Editing a minibinder against an HTH arsR-type domain-containing protein

The starting design was a 70-residue minibinder whose three helices lay against a largely helical surface of its target, an HTH arsR-type domain-containing protein. All structures and changes in binding described here were computed, and none was checked by measurement.

Target sequence: MSSSQVRPLYEVKAGLFKGLSHPIRIRILELLADGEEHTVAELQQDTALEASHLSQHLAVIRRYHLVVSERRASHVYYRIAFPQVATFLQLARELLEQIMQDTAQHEAQFSDLPELRFGSNERGGPSEQSDPGELSGQNSSAKAKP

Starting binder sequence: DEDPEFDYLRFFRRLDEARGDRRERRRIFDEGRRENDAIAERLLRRYGDRYFGLNSRLMNRLMFQLFANQ

Co-folded model of the target and the binder:
Amino acid sequence: MSSSQVRPLYEVKAGLFKGLSHPIRIRILELLADGEEHTVAELQQDTALEASHLSQHLAVIRRYHLVVSERRASHVYYRIAFPQVATFLQLARELLEQIMQDTAQHEAQFSDLPELRFGSNERGGPSEQSDPGELSGQNSSAKAKP
Amino acid sequence: DEDPEFDYLRFFRRLDEARGDRRERRRIFDEGRRENDAIAERLLRRYGDRYFGLNSRLMNRLMFQLFANQ
């Protein structure tokens, strides 16, 4: 019987990924990445979430050891549980920037093919609805680009 | 109206159970990646620009590149 045994690595991985796999939770962690304590009211203001909704996400990231909380008087403060969490987010941001830069280069090379696309479209960010006089679908790159 | 979330526990457990079977691990990985991408896309549509920061879709892709390939 393995009472109080160390959890399998895959369970630890699953918890980490769960904590990181939601845009609200990533935003909360980014707000806490300065390593300072923040009240729930401050986090509400920055996320624009209703209190119970924010509380649900905070419970998830606390359960998986990404943040800690402390009640002091009438306030609850949150902070990153380990400096490594903030470091991971910074490294992840840097890596994502590299991936996005590499993807844009591949799209540029693809756009240089003999097939002329109107305006040499760049894979834009979010689609833009009210650009009628501009290029045909400013982001008209075919299927090779998500 | 709950947000969809990927079942990382089941995914990583299945990968662990397939240890030593390269073809089965690839199949599990590819299935998981597609499902995770679909969930991330639904979350991005729901929460989009309100939560600008690390895009959860890109974060999920990064995690699959760095950790699921173990």

Binder helix 1 laid Y8, L9 and F12 along the target helix running from Y10 to S21. In the preceding binder loop, D3 hydrogen-bonded to target H22, and E5 formed salt bridges with target K18 and R25. Binder L43 and Y47 in helix 2, with Y51 in the next loop, covered the area around target P23 and I24. Helix 3 presented a hydrophobic face to target F17, L20, F88, A92 and L96. Each mutant was compared with its parent, the best design at that point.

The first mutant, N60H in helix 3, was predicted to be tolerated. The asparagine had only grazed target S21, whereas histidine rested against it and hydrogen-bonded to its backbone in a shifted pose. The added bond brought no net benefit, and the parent was kept.

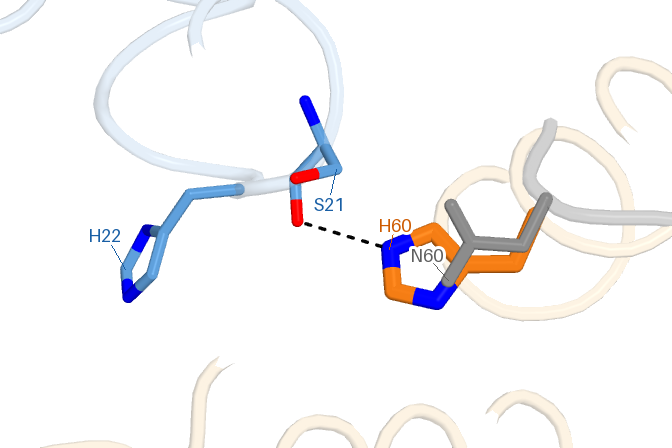
N60H near target S21 and H22, with the old binder laid onto the new pose, the old side chain in gray, the new in orange and target residues in blue. Here and below, any dashes link polar atoms that lie close in one sampled model; the discussion ignores those that don't recur across predictions.

L58R, also in helix 3, was predicted to be severely damaging. Leucine had lain against target L96, and with arginine no reliable pose emerged. A charged group probably suited this hydrophobic spot poorly.

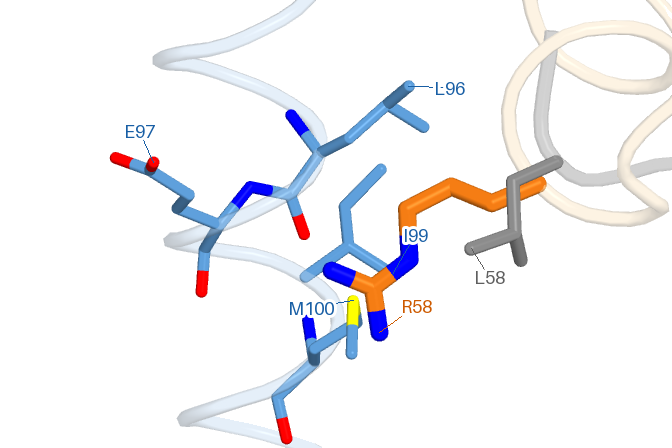
L58R laid onto the parent's pose, near target L96, E97, I99 and M100.

N55F, in the same helix, outperformed the parent in silico and was carried forward. Asparagine had made no lasting contact, but as the pose shifted, phenylalanine reached target I26, E30, L89, A92, R93 and L96. The ring apparently filled a largely nonpolar space between target helices, burying surface that a small polar side chain had left unused.

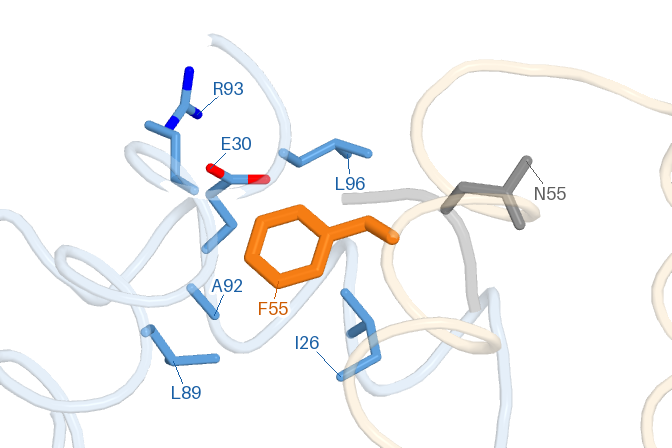
N55F among target I26, E30, L89, A92, R93 and L96.

The next mutant combined F52S in the loop before helix 3, M59F within that helix and N69Q in the tail. It was predicted to be highly advantageous and became the parent. Binder F52 had leaned on target R27 and E30, whereas serine hydrogen-bonded to E30. Binder F59 touched the same hydrophobic residues as the methionine, and Q69 gave up a faint contact with target K13. The new hydrogen bond may have helped, but the gain could only be credited to the edits together.

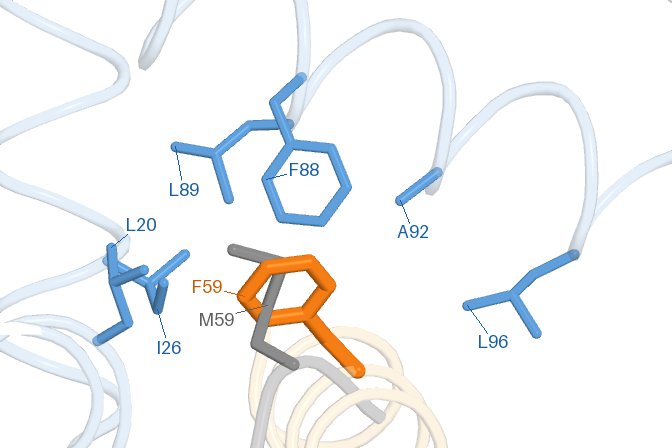
M59F among target L20, I26, F88, L89 and A92.

R13E in helix 1 was predicted to be neutral and was not retained. Both side chains rested against target Y10, which suggested that this contact depended little on the sign of the charge.

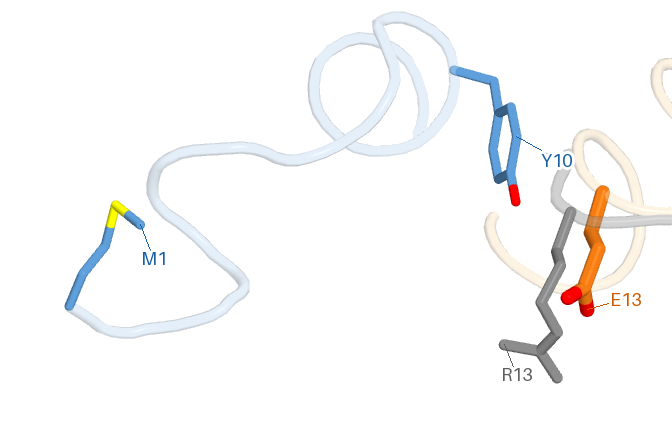
R13E with target M1 and Y10.

A mutant carrying F12Y in helix 1 with G53D and F67V in helix 3 underperformed in silico. Binder Y12 lost the contact phenylalanine had made with target F17. Binder V67 still touched F17, but its backbone no longer hydrogen-bonded to target K13. Aspartate, replacing a glycine that had hardly met the target, formed a salt bridge with target R93, while the pose shifted and binder F55 lost R93 and L96. The salt bridge apparently could not offset these losses.

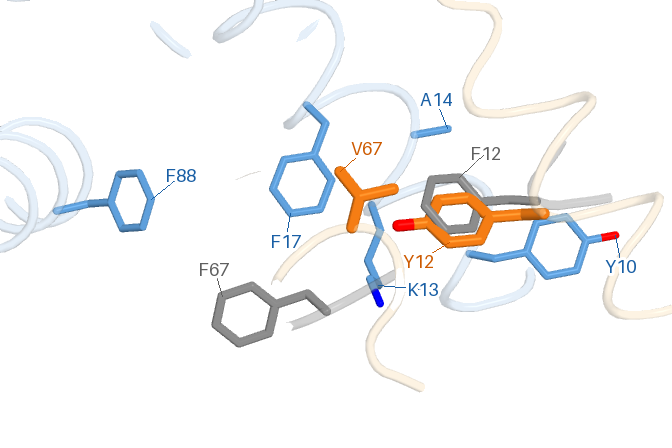
F12Y and F67V with target Y10, K13, A14, F17 and F88.

The loop edit Y51R was predicted to be damaging. Tyrosine had spread across target P23, I24, R27, T47 and L49 and hydrogen-bonded to the T47 backbone. In the shifted pose, arginine instead sat close to target R27, so repulsion between positive charges probably compounded the loss of packing.

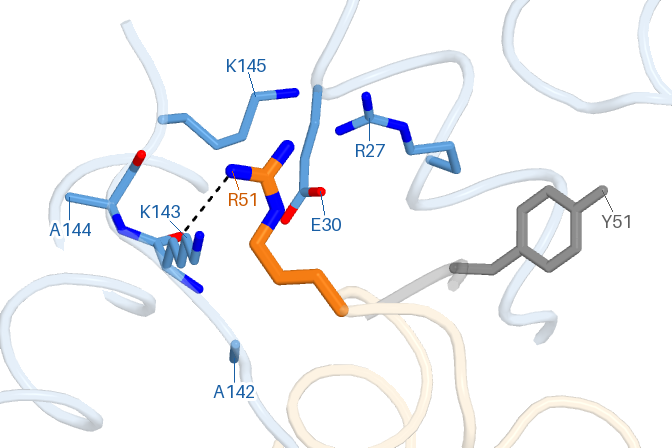
Y51R near target R27 and E30, with the old binder laid onto the new pose.

I39V in helix 2 underperformed by a wide margin in silico. Isoleucine had no stable contact with the target, yet the mutant could not be placed with confidence. Interface contacts did not explain this, though the larger side chain may have supported the binder's own fold.

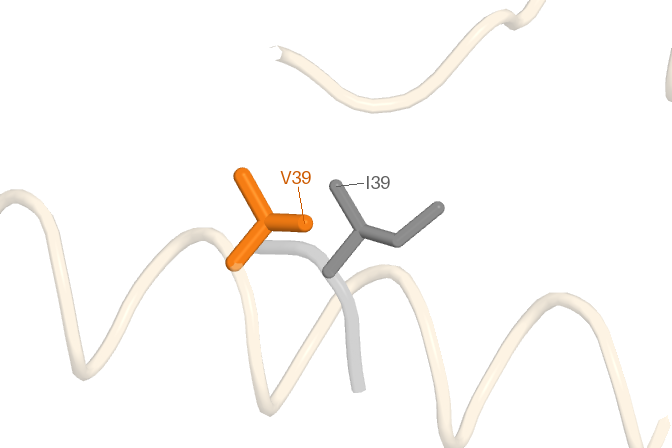
I39V, with no target residue close enough to be drawn.

F59L in helix 3 was predicted to be advantageous, and this mutant became the parent. Phenylalanine had touched target L20, I26, F88, L89 and A92. Leucine kept only I26 and F88, but neighboring binder M63 regained a contact with target L20. The smaller side chain may have let the helix settle more comfortably, a reminder that touching more residues need not mean fitting better.

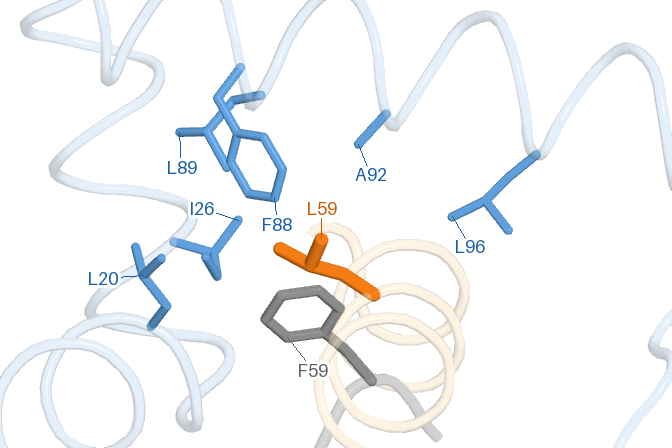
F59L among target L20, I26, F88, L89 and A92.

With R50M, in the loop after helix 2, the design underperformed in silico. Arginine had only brushed target T47 and A48, whereas methionine settled on target R27. The pose shifted, and binder Y51 left target P23, I24 and R27 for R93 and E97. Displacing that tyrosine was the likely cost.

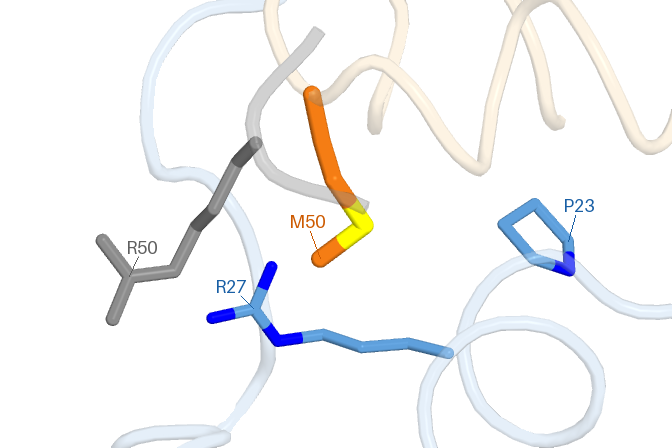
R50M near target P23 and R27, with the old binder laid onto the new pose.

S52A, in the same loop, was predicted to be tolerated, and the parent stayed. Alanine lost the hydrogen bond to target E30 and only skimmed I26 and E30 in a shifted pose. That bond therefore seemed dispensable, which weakened it as an explanation for the earlier gain.

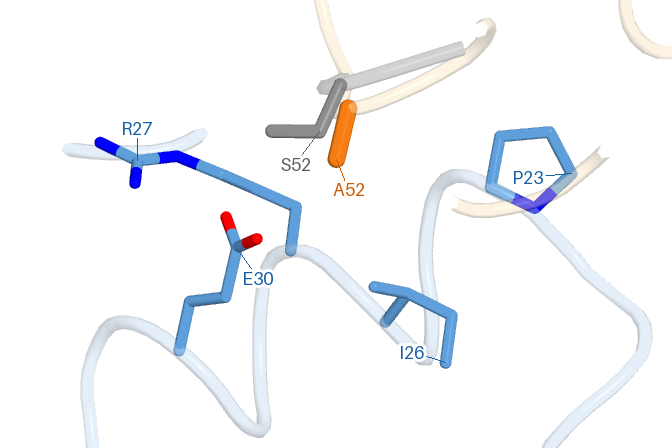
S52A near target I26, R27 and E30, with the old binder laid onto the new pose.

Together, L43F and Y47D in helix 2 and Y51T in the following loop were predicted to be severely damaging. Binder F43 kept the leucine's contacts with target H22 and P23, but neither D47 nor T51 held on to the target, and the pose moved. Removing both tyrosines from the patch around target P23 and I24 was a plausible cause, although the edits were not separated.

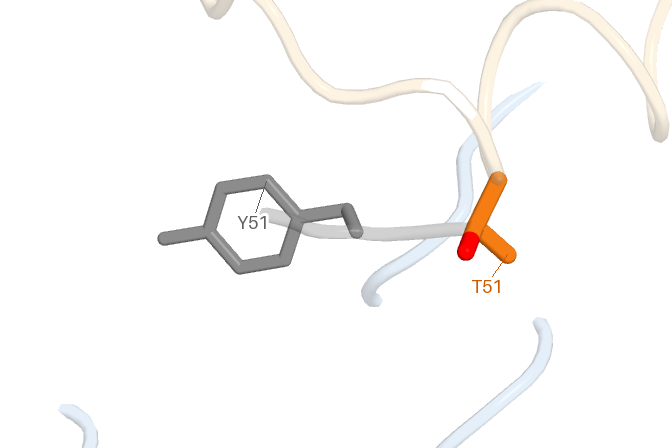
Y51T, with the old binder laid onto the new pose and no target residue close enough to be drawn.

F12Y, now made alone, greatly underperformed in silico. As before, tyrosine kept target Y10, K13 and A14 but lost F17. The only chemical difference was a hydroxyl, which is costly to bury without a partner and may have kept the ring from seating against F17.

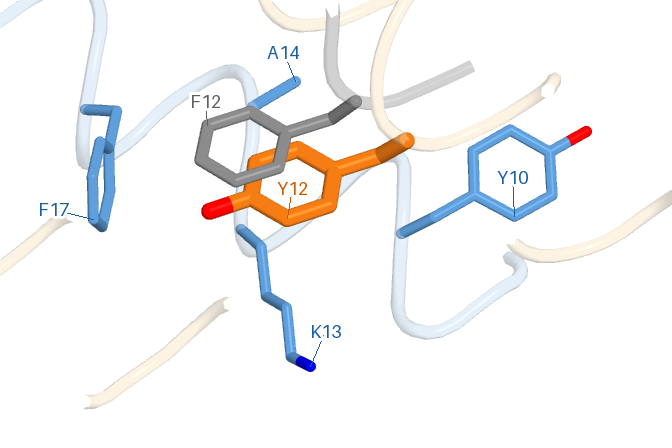
F12Y with target Y10, K13, A14 and F17.

Near the binder's N terminus, D3Y was predicted to be highly damaging. Aspartate had nestled against target H22 and hydrogen-bonded to it, while the mutant gave no trustworthy pose. A bulky ring presumably could not stand in for that short polar contact.

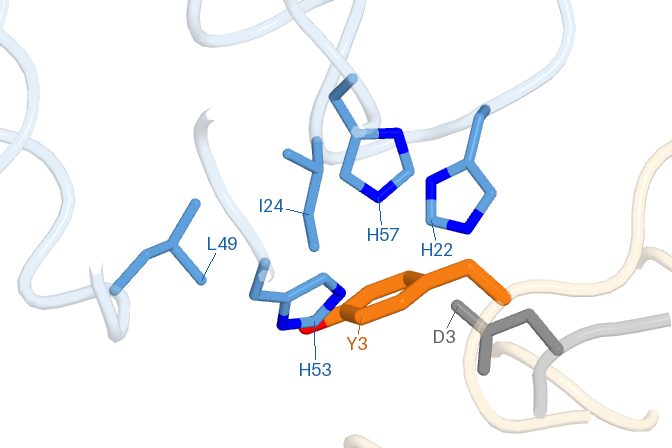
D3Y laid onto the parent's pose, near target H22, I24 and H53.

The combination of D16W in helix 1 with S56V and R61V in helix 3 underperformed in silico. Binder position 16 still met target Y10, position 56 still met target P23 and I26, and position 61 remained out of steady contact. The pose shifted and binder S52 lost its bond to target E30, but S52A had tolerated that loss, so the contacts left this result unexplained.

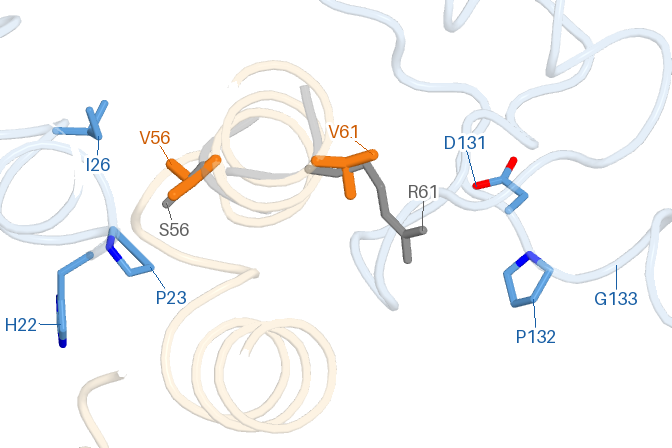
S56V and R61V with target H22, P23 and I26.

L9G, F12K and D16N, all in helix 1, were jointly predicted to be very damaging. The original residues had together covered target Y10, E11, K13, A14 and F17, and no dependable pose was found without them. Glycine removes a side chain and tends to loosen helices, while lysine put a charge where a ring had been. Either could have contributed.

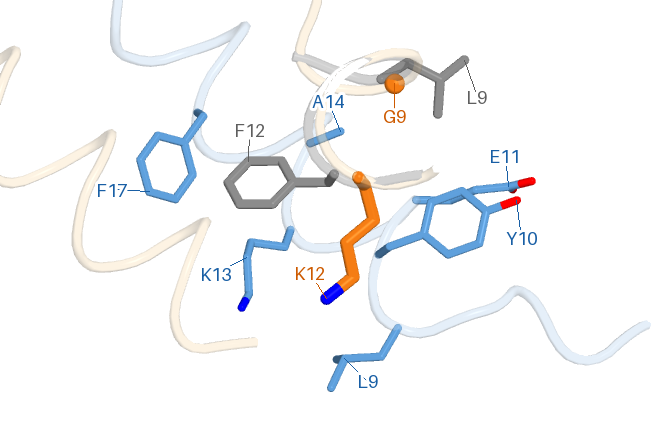
F12K and L9G laid onto the parent's pose, near target Y10, E11, K13, A14 and F17.

A mutant with one edit in each helix, L9V, Y47W and L59Y, underperformed heavily in silico. Binder V9 kept target A14 but lost Y10 and E11, while W47 kept the tyrosine's contacts and added target H53. Binder Y59 lay against target L96 instead of I26 and F88, and in the shifted pose binder M63 lost target L20. Poorer seating of helices 1 and 3 may have outweighed anything the tryptophan offered.

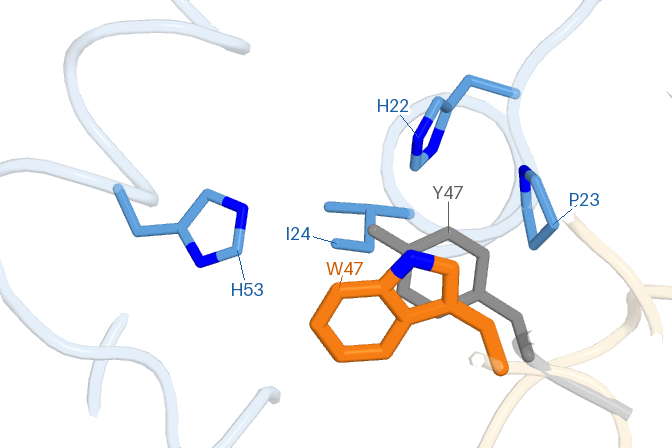
Y47W with target H22, P23, I24 and H53.

M63F in helix 3 was predicted to be damaging. Phenylalanine retained the methionine's contacts with target F17, L20 and F88 and added L16, so lost contacts were not the explanation. A flexible chain may simply have fitted between the target's aromatic rings better than another rigid ring.

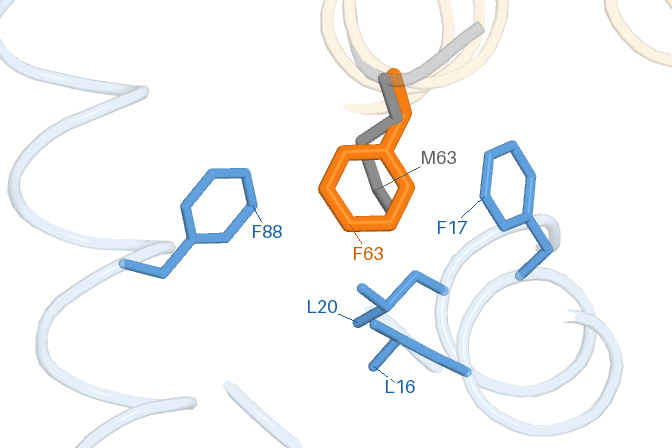
M63F among target L16, F17, L20 and F88.

L54T, near the start of helix 3, was predicted to be tolerated and was not adopted. Although leucine had touched the target in the starting design, it no longer did so steadily in the parent. Neither did threonine in its shifted pose, which probably explained the indifference.

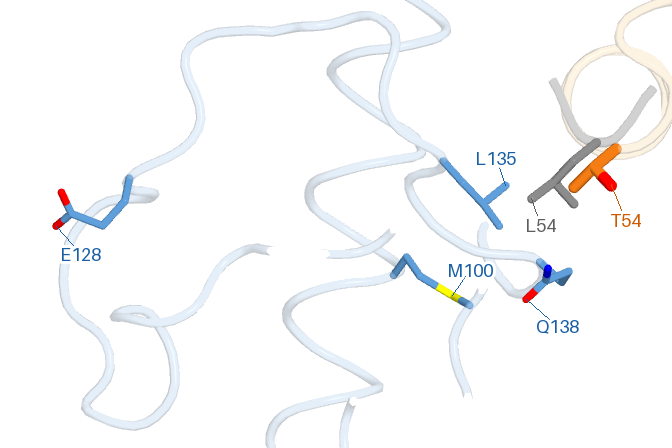
L54T with target M100, E128, L135 and Q138.

The best design overall was thus the F59L mutant, which differed from the start by F52S, N55F, M59L and N69Q. It far outperformed the starting design in silico, and its interface was predicted with confidence.

Final binder sequence: DEDPEFDYLRFFRRLDEARGDRRERRRIFDEGRRENDAIAERLLRRYGDRYSGLFSRLLNRLMFQLFAQQ

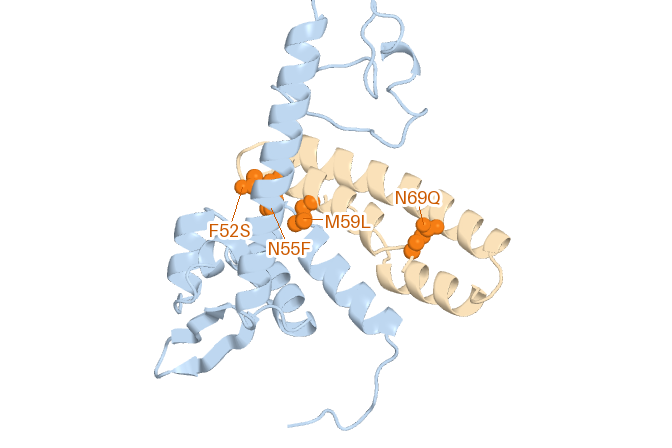
The final complex, with the target in pale blue, the binder in pale orange and side chains that differ from the start as orange spheres.

Against this target, the predictions favored well-fitted hydrophobic side chains on binder helix 3: phenylalanine at 55 between target I26 and the L89 to L96 stretch, leucine at 58 against target L96, leucine at 59 against target I26 and F88, and methionine at 63 beside target F17 and L20. Elsewhere on the binder they favored phenylalanine at 12 for target F17, tyrosine at 51 across target P23, I24 and R27, and aspartate at 3 for target H22. Keeping binder L9 and Y47 was supported only by combined edits, while binder positions 13, 52, 54 and 60 each accepted a substitution.

The predictions disfavored arginine at binder positions 51 and 58, tyrosine at 3 and 12, and phenylalanine in place of L59 or M63. They also argued against shortening binder I39 or placing methionine at 50, even though neither original residue had much contact with the target. An extra hydrogen bond or contact was no guarantee of better predicted binding, and the clearest single gain in packing came from putting a nonpolar ring where the target's hydrophobic surface had room for it.